# Redesigning a minibinder for an Oscillatoriales SH3 domain-containing protein

The target is an SH3 domain-containing protein from Oscillatoriales.

Target sequence: MPQPKIYPHIIPAILAAYTILSSAALANQPPPPDAKGRFYNIDWPTWRVVDRDPRGLNCRRGPGINHSIVTRLRLMTLLTPVTPRRLEVDKDGDPWMEVRLSNGGSCFISANTWYVMPSWEEQGRR

Starting binder: MSEKERAEKLEKLAALAAEAKALSEKASDPEEKKKLRIKMEIYMYELFLLAQGPDDEEKEAGVAEIRKYME

Nothing here is measured: every structure and every effect on binding is a computed prediction.

## 1. I38M+E41V

Both changes fall in the binder's second helix. I38 only grazes target R48, M76 and E121. E41 forms a salt bridge with target R48 and hydrogen bonds with S119 and the backbone of W120 and E121.

I38M+E41V leaves a much weaker predicted binder, with no reliable placement on the target. Valine cannot make glutamate's polar bonds, a likely cause, though I38M may contribute. The starting design remains the incumbent.

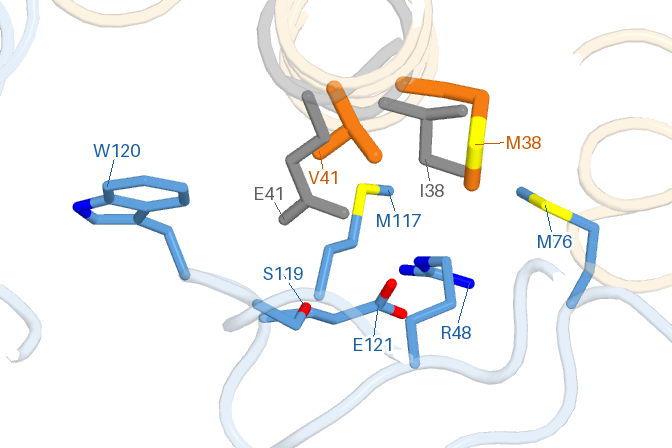
I38M+E41V overlaid on the earlier pose near target R48, S119, W120 and E121, with old side chains gray, new ones orange and target residues blue. Only one of the repeated predictions is pictured each time, with dashes for its possible hydrogen bonds; only those that persist from model to model count as bonds in the text.

## 2. Y45A

Binder Y45, in helix 2, rests against target V50 and M117 and hydrogen bonds to R52.

The variant is predicted to engage the target far more strongly, and becomes the incumbent. The binder shifts, with A45 meeting target M76 and M117. Binder M44 gains target M117 and W120, and binder F48 reaches target I14. The tyrosine's bulk probably kept the helix from settling, a cost that outweighed its hydrogen bond.

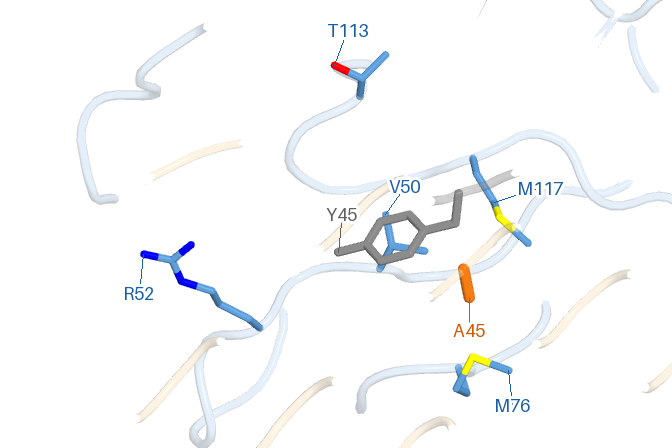
Y45A with target V50, R52, M76 and M117.

## 3. K21E+F48K+A51Y

Binder K21, in helix 1, touches target L21 and hydrogen bonds to its backbone. In helix 2, F48 sits among target I14, V50, T113 and M117, while A51 brushes target Y7 and I10.

Against the incumbent, predicted binding is far weaker, and no dependable pose emerges. Each change is suspect: glutamate cannot donate lysine's hydrogen bond, lysine brings charge into a greasy patch, and tyrosine needs much more room than alanine.

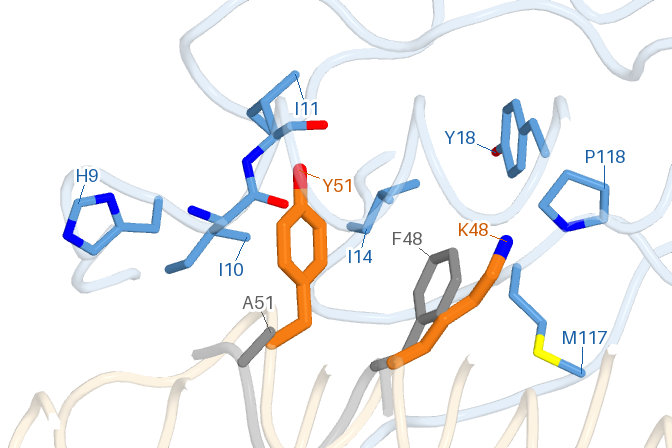
F48K and A51Y overlaid on the earlier pose, with target I10, I14, Y18 and M117.

## 4. P54F

Binder P54, in the loop between helices 2 and 3, lies against target R52 and makes a backbone hydrogen bond to it.

The variant shows sharply reduced predicted binding. F54 still touches target R52, but the hydrogen bond disappears, as does one from the backbone of binder Q52. In this design, proline's rigidity may hold the loop in position for those bonds.

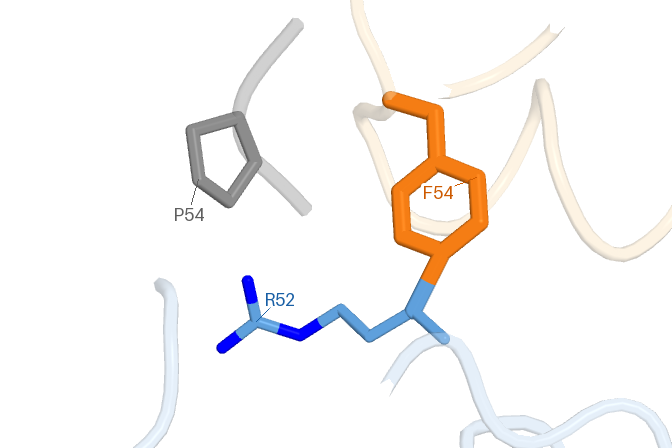
P54F beside target R52, with the old binder overlaid on the new pose.

## 5. A18T+R37M+F48V

Binder A18, in helix 1, skims target I20 and L21. In helix 2, R37 hydrogen bonds to the backbone of target W120, and F48 occupies the patch around target I14, V50, T113 and M117.

These changes leave a weaker predicted binder. T18 stays peripheral, M37 leans on target W120, and V48 retains only target V50. Valine may be too small for the patch, although its effect cannot be separated from the others.

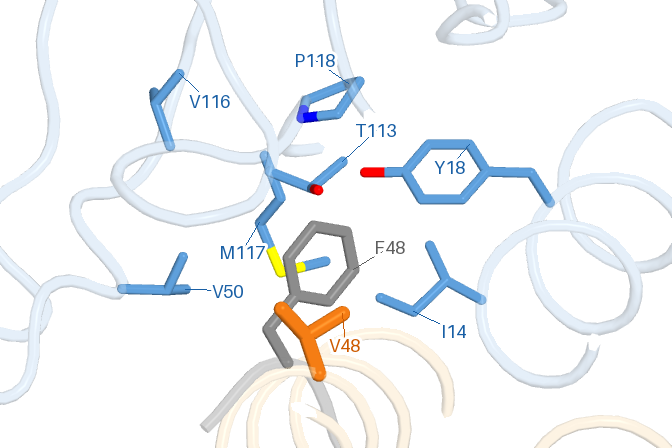
F48V among target I14, V50, T113 and M117.

## 6. G62R

Binder G62, in helix 3, makes only marginal contact with target L75.

The variant is expected to engage the target far less strongly than the incumbent. R62 looks well connected, with a salt bridge to target D51, contacts with R52 and W114, and a hydrogen bond to the W114 backbone. However, the binder moves, pulling its M44 and A45 off target M117. Accommodating arginine this way seems to cost more than the new bonds repay.

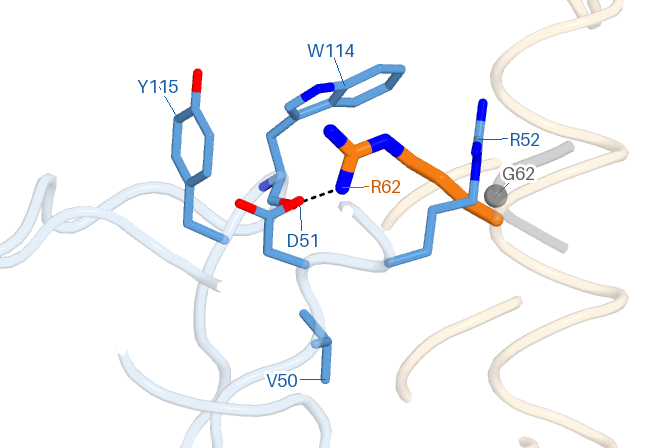
G62R near target D51, R52 and W114, with the old binder overlaid on the new pose.

## 7. E41Q

Binder E41 pairs with target R48 and bonds to the S119–E121 loop, but also sits near the like charge of target E121. Glutamine keeps the shape and removes the charge.

Of variant and incumbent, the variant is predicted to bind more weakly. Q41 touches target W120 and E121 but loses both the salt bridge and the hydrogen bonds. The charge apparently earns more than any repulsion costs.

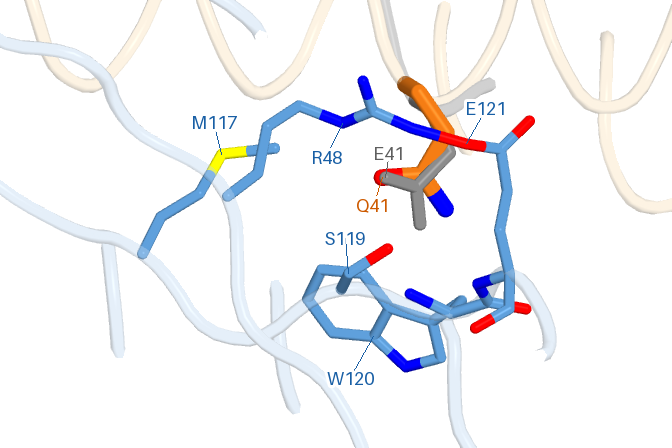
E41Q with target R48, S119, W120 and E121.

## 8. A14I+E41K

Binder A14, in helix 1, nestles against target A17. E41 is the binder's partner for target R48 and the S119–E121 loop.

The variant shows greatly reduced predicted binding and has no trustworthy pose. Lysine would put a positive charge beside target R48, and isoleucine may crowd target A17. Either could be responsible.

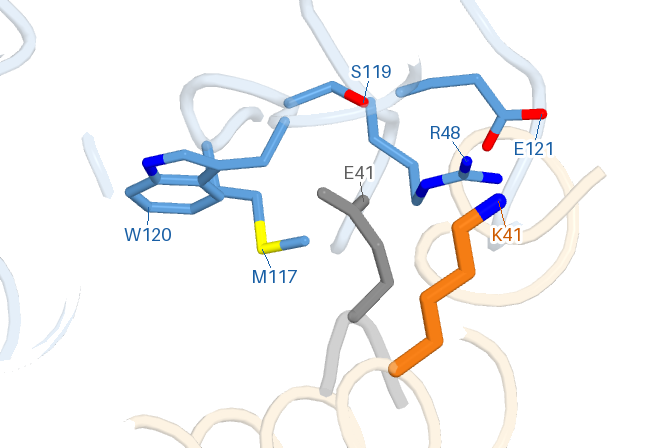
E41K overlaid on the earlier pose, with target R48, S119, W120 and E121.

## 9. D56S

Binder D56, near the start of helix 3, forms a salt bridge with target R52.

D56S leaves a weaker predicted binder. The short, neutral serine finds no lasting partner, and binder L49 and Q52 lose target V50 and I10, respectively. The salt bridge probably helps secure this end of the interface in the current pose.

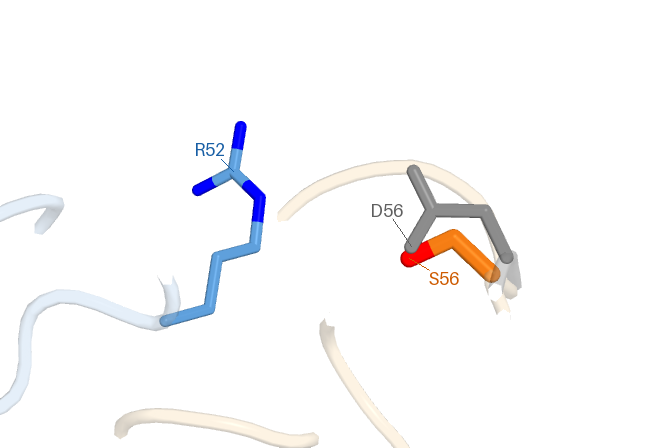
D56S beside target R52.

## 10. R37I+F48I

Both changes are in helix 2. Binder R37 bonds to the backbone of target W120, while F48 covers target I14, V50, T113 and M117.

The variant is predicted to engage the target more strongly, and takes over as incumbent. I37 lies against target W120, and neighboring binder I38 gains target W120 and E121. I48 keeps target I14, V50 and M117, more than valine managed. Isoleucine plausibly suits both nonpolar surfaces, but neither change can claim the gain alone.

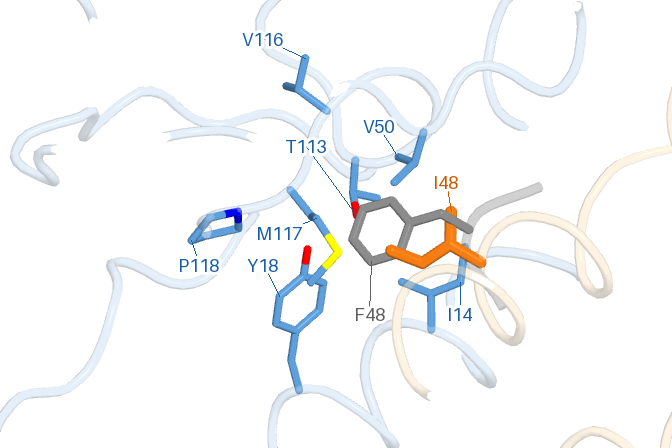
F48I among target I14, V50, T113 and M117.

## 11. Y69K

Binder Y69, near the end of helix 3, rests on target M76.

Compared with the incumbent, the variant binds more weakly in the prediction. K69 makes no stable contact, and binder I66 loses target L75. An aromatic ring likely covers the methionine better than a flexible, charged chain can.

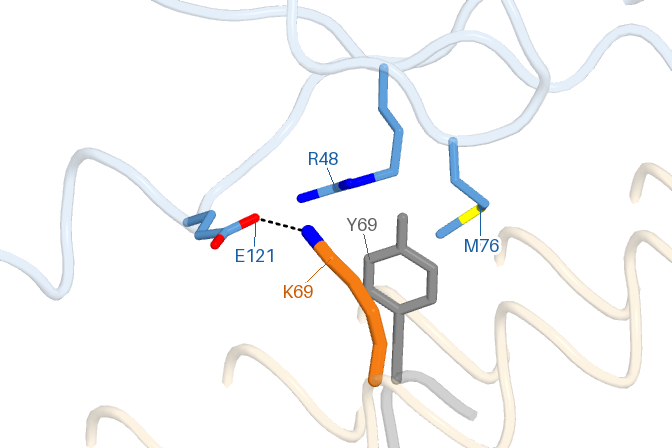
Y69K with target R48, M76 and E121.

## 12. G62R

This change returns, now alongside Y45A+R37I+F48I. Binder G62 still only grazes target L75.

The variant shows much lower predicted binding. R62 again reaches target D51, R52 and W114, and again the binder shifts. This time binder I38 loses target W120 and E121, and binder E41 loses target M117. As before, this placement of arginine appears to disturb the seating of helix 2.

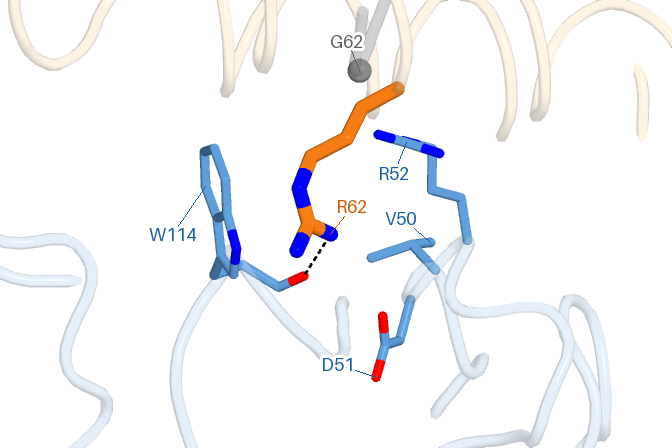
G62R near target D51, R52 and W114, with the old binder overlaid on the new pose.

## 13. L49Y+P54F+G62R

Binder L49, in helix 2, touches target R52 and L75. In the loop, P54 now only brushes target R52, and in helix 3, G62 skims target L75.

Together these changes leave a stronger predicted binder, the new incumbent. The pose shifts, and Y49 lies against target T113 and M117 while hydrogen bonding to the T113 backbone. F54 has no consistent contact, and R62 simply rests on target W114, without the D51 bridge.

P54F and G62R each did badly alone, so context matters. Tyrosine may support a pose that accommodates both, and proline has less contact to lose by now. L49Y is never tested alone, however, so the gain belongs to the combination.

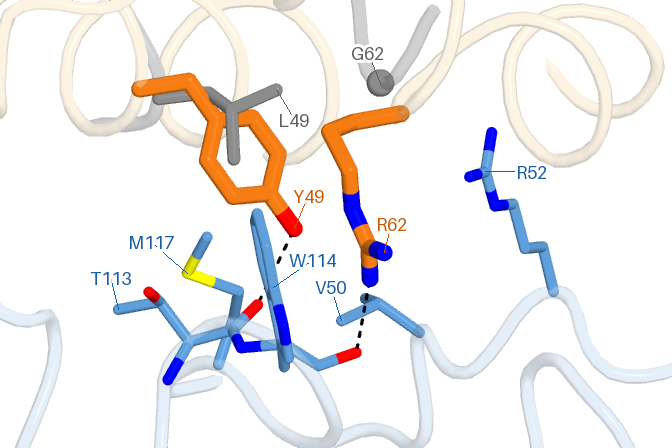
L49Y and G62R with target R52, T113, W114 and M117, the old binder overlaid on the new pose.

## 14. E41M

In the new pose, binder E41 retains its salt bridge to target R48 and its hydrogen bonds to the S119–E121 loop.

The variant is predicted to engage the target far less strongly, with no convincing placement. Methionine offers length but no carboxylate. Because this is a lone change, it is good evidence that nonpolar contact cannot replace these polar bonds.

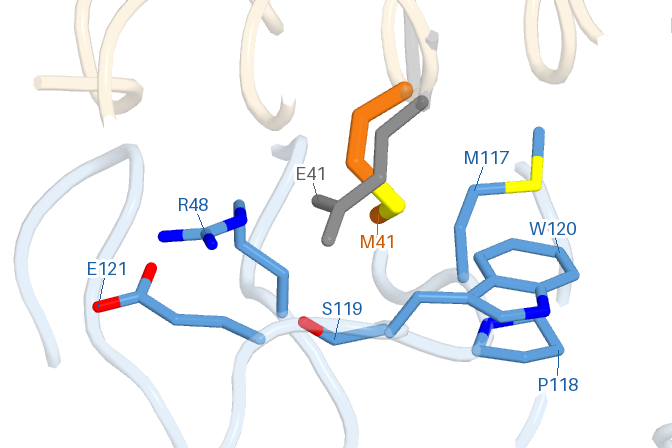
E41M overlaid on the earlier pose, with target R48, S119, W120 and E121.

## 15. L10K+Q52A

Binder L10, in helix 1, lightly touches target A13. Q52, in helix 2, contacts target I10 and hydrogen bonds to T113.

Set against the incumbent, the variant is predicted to bind far more weakly. K10 finds no steady partner, and A52 touches target T113 without the hydrogen bond. The binder moves, and its A14 and K21 lose their contacts against target A17 and L21. Losing glutamine's bond may loosen the pose, though the new charge on helix 1 could also matter.

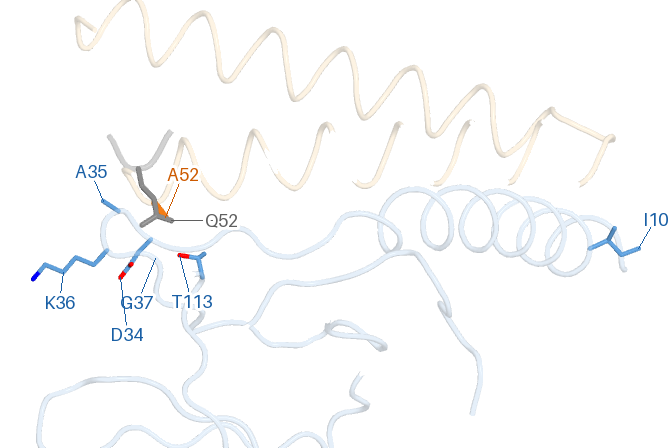
Q52A with target I10, K36, G37 and T113.

## 16. E41W+R62Y

Binder E41 holds target R48 and the S119–E121 loop, while binder R62 leans on target W114.

The variant shows a large drop in predicted binding, and its position on the target is unresolved. A bulky, uncharged tryptophan cannot pair with target R48, consistent with the other losses at binder position 41. The effect of R62Y itself remains unknown.

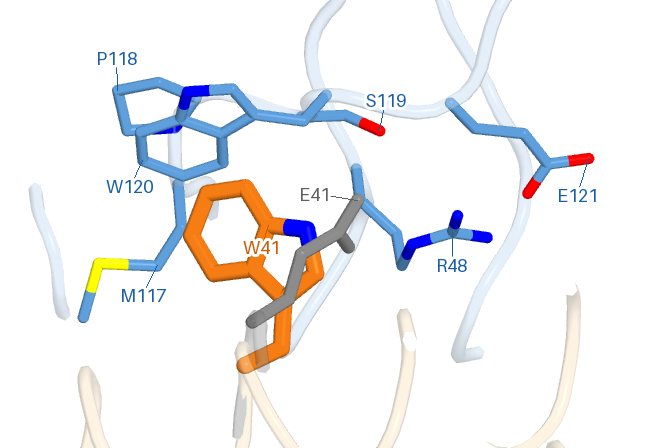
E41W overlaid on the earlier pose, with target R48, S119, W120 and E121.

## What this target wants

The best design is candidate 13, carrying R37I+Y45A+F48I+L49Y+P54F+G62R. It is predicted to bind far better than the starting design, with a confidently modelled interface.

Final binder: MSEKERAEKLEKLAALAAEAKALSEKASDPEEKKKLIIKMEIYMAELIYLAQGFDDEEKEARVAEIRKYME

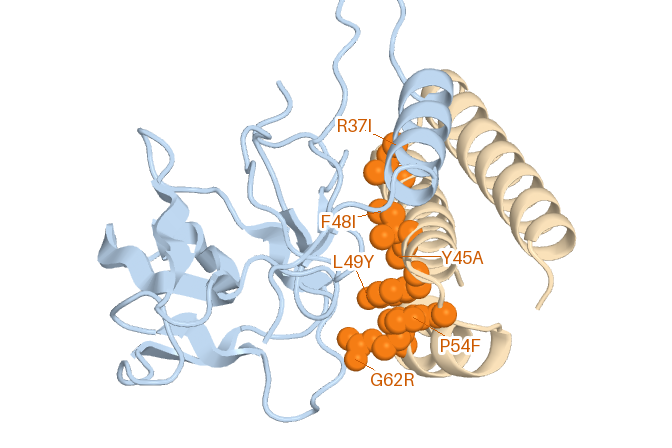
The final complex, with the target pale blue, the binder pale orange and side chains that differ from the start as orange spheres.

The predictions favor an interface carried by binder helix 2. The clearest preferences are glutamate at 41, facing target R48 and the S119–E121 loop, and a small residue at 45, where alanine fits against target M117. Every candidate that replaces E41 fares worse.

Around these, the favored design has nonpolar side chains: binder I37 against target W120, and binder M44, L47 and I48 along the target helix bearing I14, A17 and L21. Binder Y49 and Q52 supply hydrogen bonds at target T113. Support for these choices comes from contacts and combined changes, so it is less certain. On helix 3, the predictions favor tyrosine over lysine at 69, covering target M76. They also favor keeping binder D56, although its salt bridge to target R52 is absent from the final pose.

The predictions argue against neutralizing or reversing the charge at binder position 41, tyrosine's bulk at 45, and probably charge or too small a side chain at 48. They favor F54 and R62 only together and in the company of Y49, so those residues should not be assumed to help in another design.